The target is a DUF4326 domain-containing protein from Actinomycetes.

Its sequence: MTPRQIALDTEPRRLQRRRTKGWRAPASAVYVGRGSRWGNPFMLAPAASQRGGLLDMWAVEYKGRKLGRWDDSAAARADAVDRYSRWIRETGQADLVAQARRELAGRDLMCWCKTTDPCHADVLLRLANGGRA

Our starting antibody Fv, with heavy chain (HC) and light chain (LC) each numbered sequentially: VH: QVQLQQSGPRLVRPSQTLSLTCAISGDSITSGVSILSWIRQSPSRGLEWLGRTIYSVLPYNDYAVSVKSRITVNPDTSRNQFTLQLNSVTPEDTALYYCARSSADSGGRELDYWGQGTLVTVSS VL: QSALTQPASVSGSPGQSITISCTGTSSNIGYTQIVSWYQQHPDKAPKVLLYDVDERPSGVSSRFSGSKSGNTASLTISGLQAEDQADYHCSSHARDSPYVFGGGTKLTVL

Predicted structure:
Amino acid sequence: MTPRQIALDTEPRRLQRRRTKGWRAPASAVYVGRGSRWGNPFMLAPAASQRGGLLDMWAVEYKGRKLGRWDDSAAARADAVDRYSRWIRETGQADLVAQARRELAGRDLMCWCKTTDPCHADVLLRLANGGRA
Amino acid sequence: QVQLQQSGPRLVRPSQTLSLTCAISGDSITSGVSILSWIRQSPSRGLEWLGRTIYSVLPYNDYAVSVKSRITVNPDTSRNQFTLQLNSVTPEDTALYYCARSSADSGGRELDYWGQGTLVTVSS
Amino acid sequence: QSALTQPASVSGSPGQSITISCTGTSSNIGYTQIVSWYQQHPDKAPKVLLYDVDERPSGVSSRFSGSKSGNTASLTISGLQAEDQADYHCSSHARDSPYVFGGGTKLTVL
């Protein structure tokens, strides 16, 4: 049975992985967070609006380079997700995209992020299940 | 150059929903992260931030406590617009309403693009 | 009741310097360097004059300068000109809101 033959009310979703005692990941879910091959290489770090000042902003970093600064961690997460969406479509990631379509289609994707927060898992869900981002 | 153009009714009856639209030209809501706000101005309260939507793949909305139970801000990426809906209005909601955008360089710090303003009167 | 306190009005003569204060609390101005000033001429939208306390956007005259000490931010306009006659609004990031505003200051150039 292909993923598209699954009933509509069981469509793949984001799940939040929990640390609570007794919590177990659903058997069909795939972890896509940091440390997995699916992880977002664009990470958040505290930042300051002025040199030497309070850490009142958030930076998005890639391989140690600061790419943008935002007044809110949600804005920084949104930027990291947008950068991930563009990055994964580059020709250098073609093998990763092919793997995502083979291995993630029809499966719930989990990360430590709250399901209401911006997350690269949303990009992977769309990419694996319909080719749209 | 980026421009914000507002539209919507200028008179709304008490208890109804105030709806305003802000159209963006010169840049796309989907060209990176967009931070899009609504602000209002009245003689008694001055400038008052109402809410914003932070949009990239999905919207993340952030609303002022004073209106949180009544407000919705929605991006419309297909029309390169975003909207304000404020439910259950009273005469105290009479104000000059502005949409505004924070550029990627400002990163949400300052509001560097503003619409022209729409004076909305809430009255019987 | 604005979160930040500004004087209601200030006046000056051409060529003089004036300063507009903006006083908040440790939950806004005292906490952050994300402090902005907006200039608003009659029947126009506000326009960014300063951000990050003292940074000027491109195209803003060096006659406008800013500072912050404790819970108070200040806008200084040197070499006052007739075109500076406008309303001035301060804004700060706060712990529970991205933007809180002052009540505005009407500057009259005599």

Every structure here is predicted, and the effect of each substitution is inferred from those predictions, not measured.

## Mutant 1: LC I34D

On this prediction, LC I34D would make binding much weaker. The isoleucine, in CDR-L1, rests against target D56 and M57. With aspartate we get no reliable pose, so we have to reason from the old contacts: a negative charge beside D56 probably repels it, and nonpolar contact with M57 is likely lost. The starting design remains our incumbent.

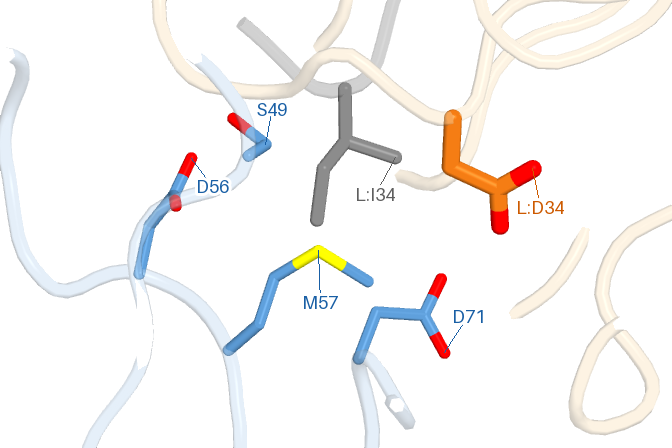
LC I34D, with the old side chain in gray, the new one in orange, and target S49, D56, M57 and D71 in blue. Only one of the repeated predictions is pictured each time, with dashes for its possible hydrogen bonds; the discussion ignores those that don't recur across predictions.

## Mutant 2: HC G107Y

Introduced into this binder, HC G107Y is a major setback for predicted binding. This CDR-H3 glycine forms a backbone-to-backbone hydrogen bond with target D71. The mutant cannot be placed with confidence, but so close an approach plausibly leaves no room for a ring.

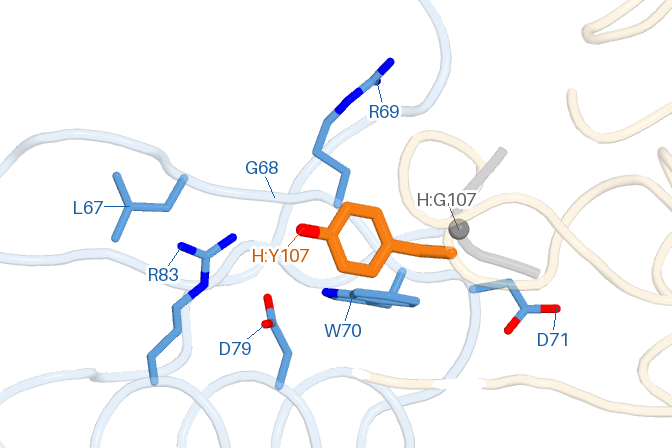
HC G107Y, laid onto the incumbent's pose, near target R69, W70 and D71.

## Mutant 3: HC V33F

The computed affinity of HC V33F comes out behind the incumbent's. In CDR-H1, the valine nestles against target W70, A78 and D79. Phenylalanine is also hydrophobic but considerably larger, and although its pose is uncertain, we can suspect that it overfills the space.

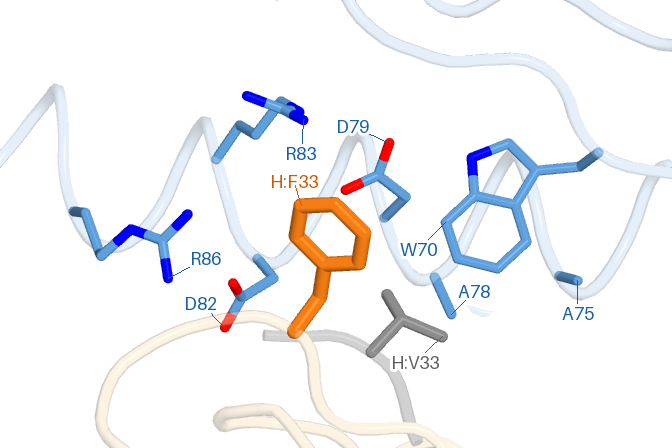
HC V33F among target residues including W70, A78 and D79.

## Mutant 4: HC I54Y

Here we model HC I54Y, and it appears to impair binding severely. The CDR-H2 isoleucine lies against A75, on a target helix. An alanine offers a small, shallow surface that may accommodate an aliphatic side chain better than a long aromatic one, though we have no trustworthy mutant structure to check.

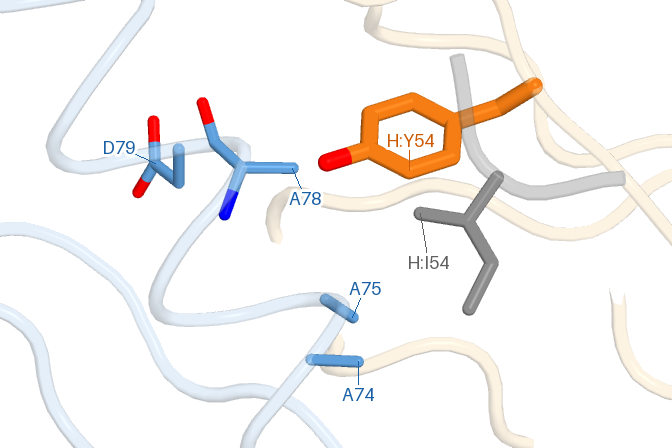
HC I54Y, superimposed on the incumbent's pose, with target A74, A75, A78 and D79.

## Mutant 5: HC Y60I

The predicted binding call for HC Y60I is a loss. This CDR-H2 tyrosine only grazes target T116, and the mutant settles into no dependable pose, so the contacts do not explain the result.

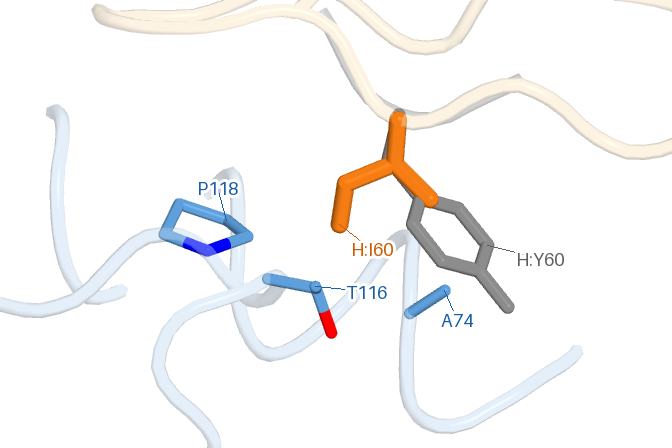
HC Y60I beside target A74, T116 and P118.

## Mutant 6: HC R109L

HC R109L, the prediction says, would weaken binding greatly. The arginine, in CDR-H3, leans on target M57 but also sits near target R69, another positive charge. You might expect leucine to keep the packing and relieve the repulsion, yet no convincing complex emerges. Perhaps arginine's reach or polar tip is worth more than the repulsion costs.

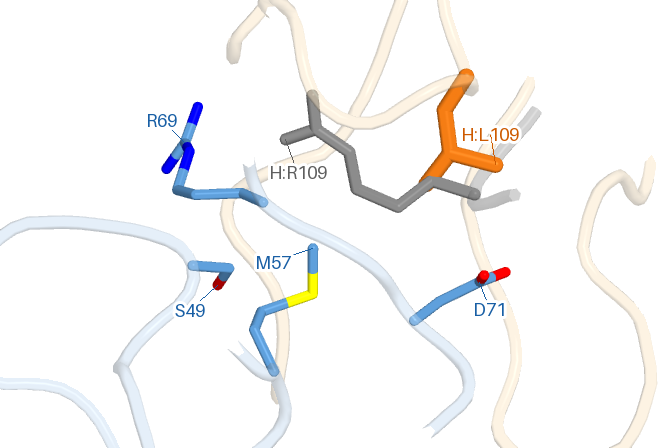
HC R109L with target S49, M57, R69 and D71.

## Mutant 7: HC R109M

At the same position, HC R109M is a setback for modeled binding, though a smaller one than leucine. Methionine is unbranched and flexible, so it may better imitate the arginine stem that meets target M57, while still lacking the charged tip. Its own contacts remain unresolved.

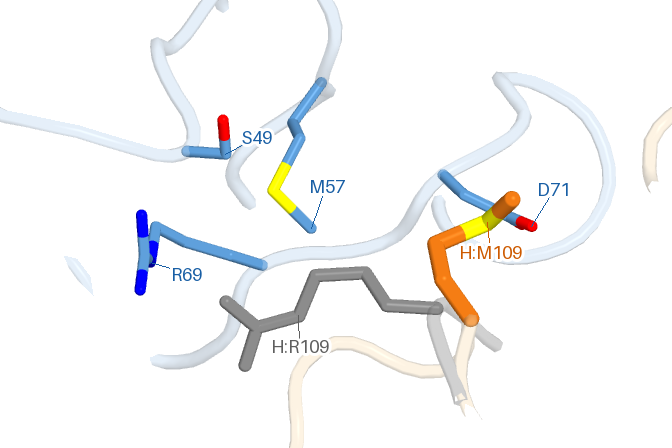
HC R109M, laid onto the incumbent's pose, near target M57, R69 and D71.

## Mutant 8: HC G107V

Set against the incumbent, HC G107V falls behind in expected affinity. Again we lack a secure pose. Both valine and tyrosine fare worse than glycine, which suggests that the backbone bond to target D71 depends on having no side chain here, or on a loop shape that glycine adopts easily.

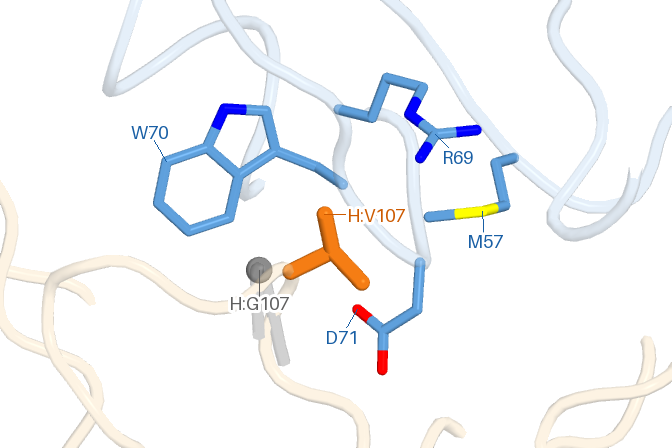
HC G107V alongside target M57, R69, W70 and D71.

## Mutant 9: HC R109Y

When we model HC R109Y, it appears to damage binding badly. We cannot tell where the ring would sit relative to target M57. Branched, flexible and aromatic neutral replacements have now all lost, so arginine seems to supply something they lack, despite the nearby target R69. Our incumbent is still the starting design.

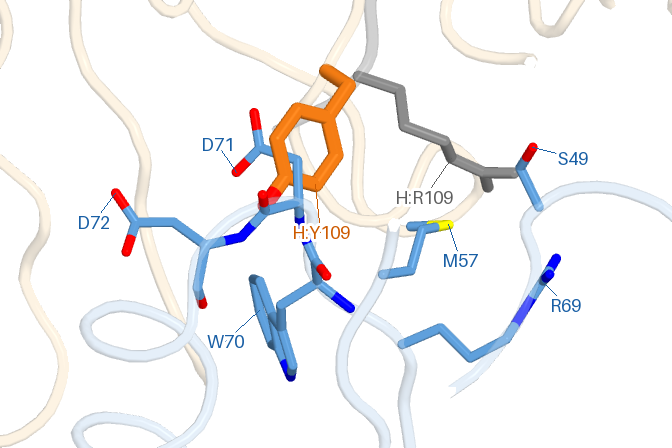
HC R109Y, overlaid on the incumbent's pose, with target M57, R69, W70, D71 and D72.

## Mutant 10: LC D54S

For LC D54S, the computed verdict on binding is a gain. The CDR-L2 aspartate only brushes target Q50, and serine makes no lasting contact at all. Elsewhere, HC A104 meets target W70, and HC R109 touches target D71 and hydrogen-bonds to its backbone. HC R52 loses its salt bridge to D71, HC I54 leaves target A75, and HC D62 is no longer near the like charge of target D72.

Shedding a negative charge may suit this acidic surface, but the explanation is indirect. We carry LC D54S forward.

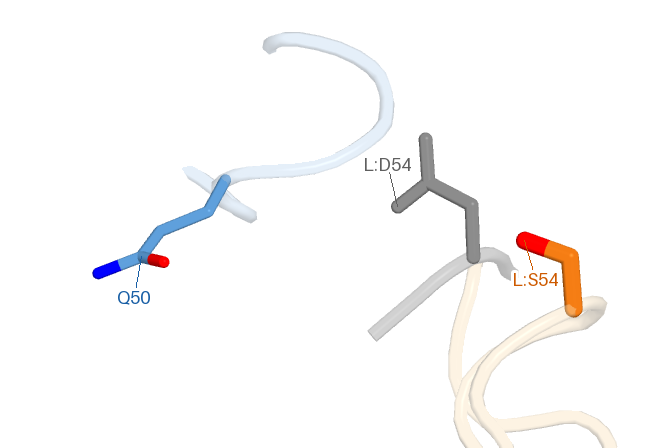
LC D54S and target Q50.

## Mutant 11: LC H93K

By this prediction, LC H93K would strengthen binding. The CDR-L3 histidine has no stable partner, whereas lysine hydrogen-bonds to the backbones of target D56 and D71. Its length probably lets it reach both carbonyls, and its charge suits the acidic neighborhood.

Meanwhile, HC R109 shifts from target D71 back toward M57 and R69, HC A104 loses its packing with target W70, and HC V57 picks up target R126. This mutant becomes the incumbent.

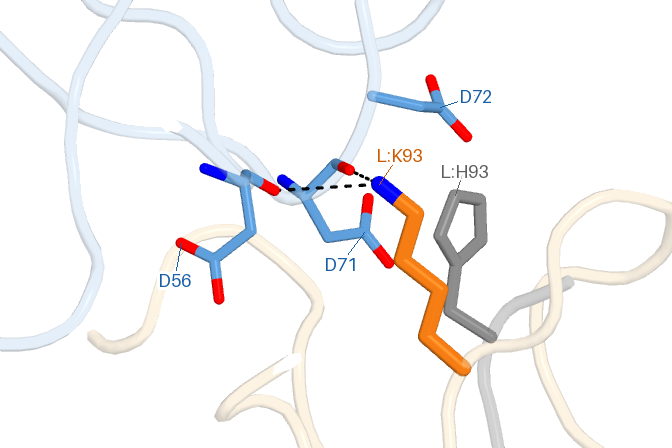
LC H93K with target D56, D71 and D72.

## Mutant 12: HC S56L and HC Y60L

Introduced together, HC S56L and HC Y60L set predicted binding back. In CDR-H2, leucine 56 keeps serine's contact with target A78 and adds D82. Tyrosine 60 by now lies across target T116, D117 and P118, while its replacement touches A74 and P118.

HC S31 gains a backbone hydrogen bond to target R86, and HC R52 regains target D71, but HC V57 comes away from target V81, V123 and R126. That lost packing may outweigh the gains. We cannot blame either substitution alone, and we keep neither.

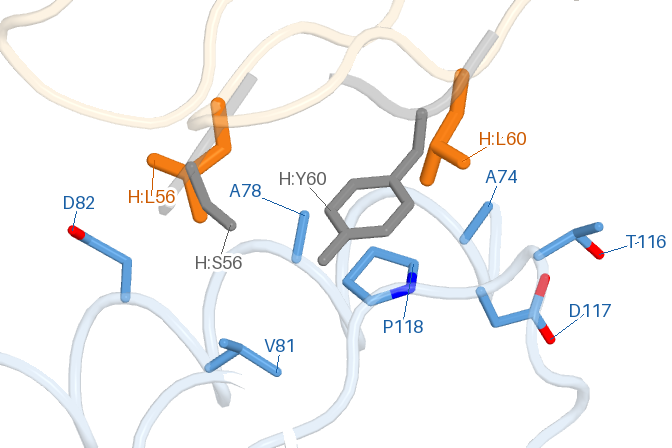
HC S56L and HC Y60L with target A74, A78, D82, T116, D117 and P118.

## Mutant 13: HC Y60M

The predicted affinity of HC Y60M comes out about even with the incumbent's. Methionine holds on to target P118 but gives up T116 and D117. HC V57 also loses target V123 and R126, and LC I34 loses target D71, while HC R52 recovers its salt bridge to that aspartate. These changes may roughly cancel, and the tyrosine stays.

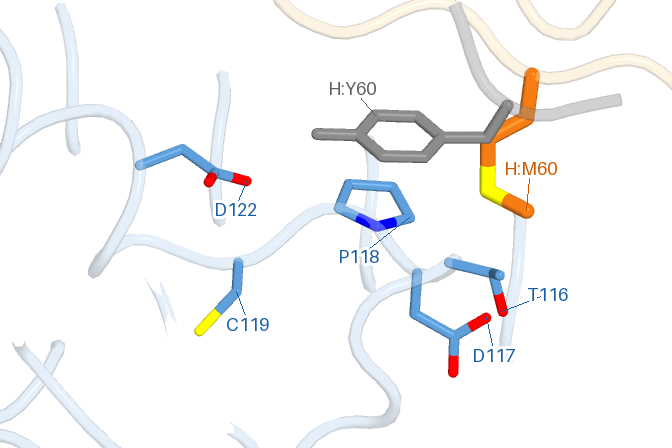
HC Y60M near target T116, D117, P118 and D122.

## Mutant 14: LC Q33N

Now we model LC Q33N, and it appears to enhance binding. Like the glutamine, this CDR-L1 asparagine sits against target Q50 and makes a backbone hydrogen bond to target D56. In this structure it lacks glutamine's hydrogen bond to Q50, so the contacts do not account for the gain. A shorter side chain might simply cost less to hold still. LC Q33N joins the incumbent.

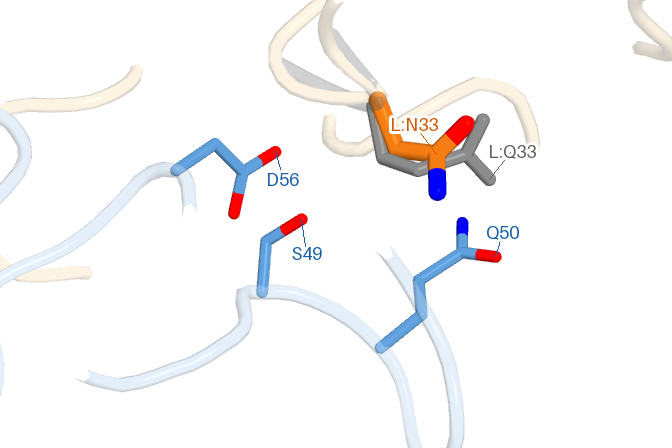
LC Q33N beside target S49, Q50 and D56.

## Mutant 15: HC I35V and LC T32N

The call for HC I35V with LC T32N is a loss in predicted binding. In CDR-H1, isoleucine presses against target W70, which the shorter valine hardly reaches. In CDR-L1, threonine hydrogen-bonds to target D56, which asparagine merely touches.

Further off, HC R52 regains target D71, HC I54 loses target A74, and HC Y60 trades a hydrogen bond to target D122 for contact with A74. Either substitution could be responsible, since each weakens a direct contact, and both are left behind.

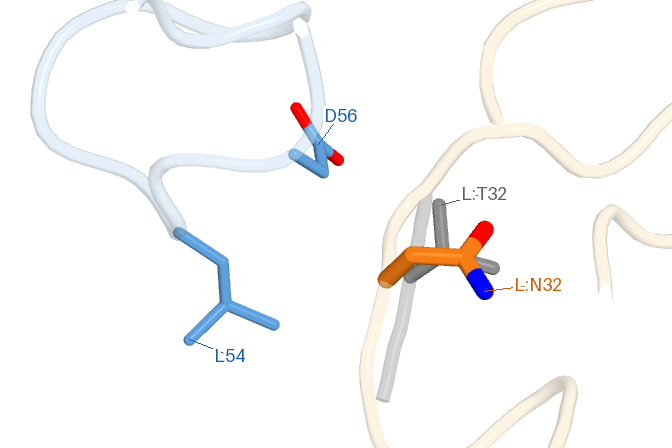
LC T32N with target L54 and D56.

## Mutant 16: HC L58S and HC A104Q

As predicted here, HC L58S with HC A104Q would make binding stronger. The CDR-H2 leucine lies against target D122 and R126, whereas serine just skims D122. In CDR-H3, alanine and glutamine alike scarcely reach target W70. HC Y60 gains target A74 while losing D117 and its hydrogen bond to D122.

A small polar residue may be more comfortable than leucine beside charged groups, but the contacts offer no clear explanation, and we cannot divide the credit. Both substitutions are kept.

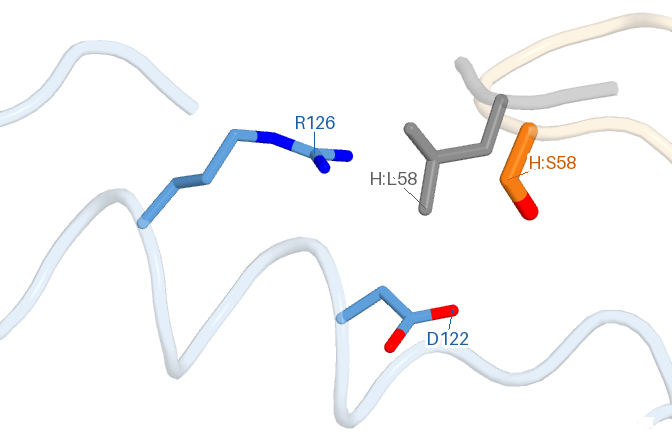
HC L58S beside target D122 and R126.

## What this target asks of a binder

Our best design is mutant 16, which carries LC D54S, LC H93K, LC Q33N, HC L58S and HC A104Q. Its interface is modeled with confidence, and it is predicted to bind far better than the start.

Its sequence: VH: QVQLQQSGPRLVRPSQTLSLTCAISGDSITSGVSILSWIRQSPSRGLEWLGRTIYSVSPYNDYAVSVKSRITVNPDTSRNQFTLQLNSVTPEDTALYYCARSSQDSGGRELDYWGQGTLVTVSS VL: QSALTQPASVSGSPGQSITISCTGTSSNIGYTNIVSWYQQHPDKAPKVLLYDVSERPSGVSSRFSGSKSGNTASLTISGLQAEDQADYHCSSKARDSPYVFGGGTKLTVL

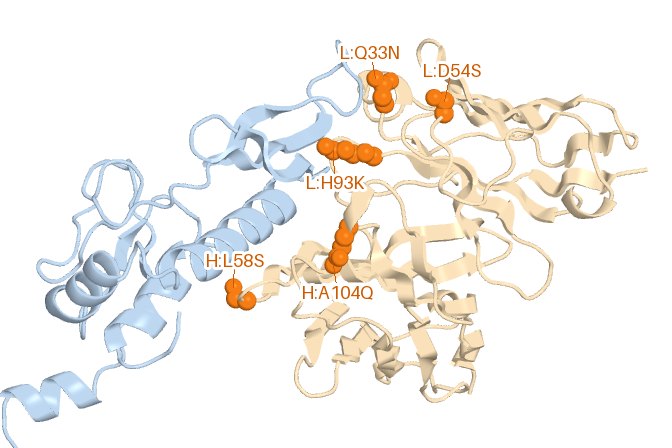
The whole final complex, with the target in pale blue, the binder in pale orange, and side chains that differ from the start as orange spheres.

So what do the predictions favor? Against target W70 and the helical surface around A75 and A78, they favor closely fitted aliphatic side chains: HC V33, HC I54 and, less certainly, HC I35. Nearby, HC S56 hydrogen-bonds to the backbone of target A78, and HC V57 covers target V81 and V123. At HC 60, tyrosine and methionine do about equally well, while isoleucine falls short of tyrosine.

Around target D56, D71 and D72, they favor hydrogen bonds and positive charge. LC K93 bridges two stretches of target backbone, HC R52 forms a salt bridge, and HC G107 brings its own backbone in close. LC T32 and LC N33 add small polar groups, with LC I34 and HC R109 providing packing. At the margins, serine is preferred to aspartate at LC 54, and HC S58 and HC Q104 are favored as a pair.

The predictions argue against aromatic bulk at HC 33 and HC 54, a side chain at HC 107, and an acid at LC 34. They also argue against replacing HC R109 just because a like charge sits nearby: every neutral residue tried there lowers the expected affinity.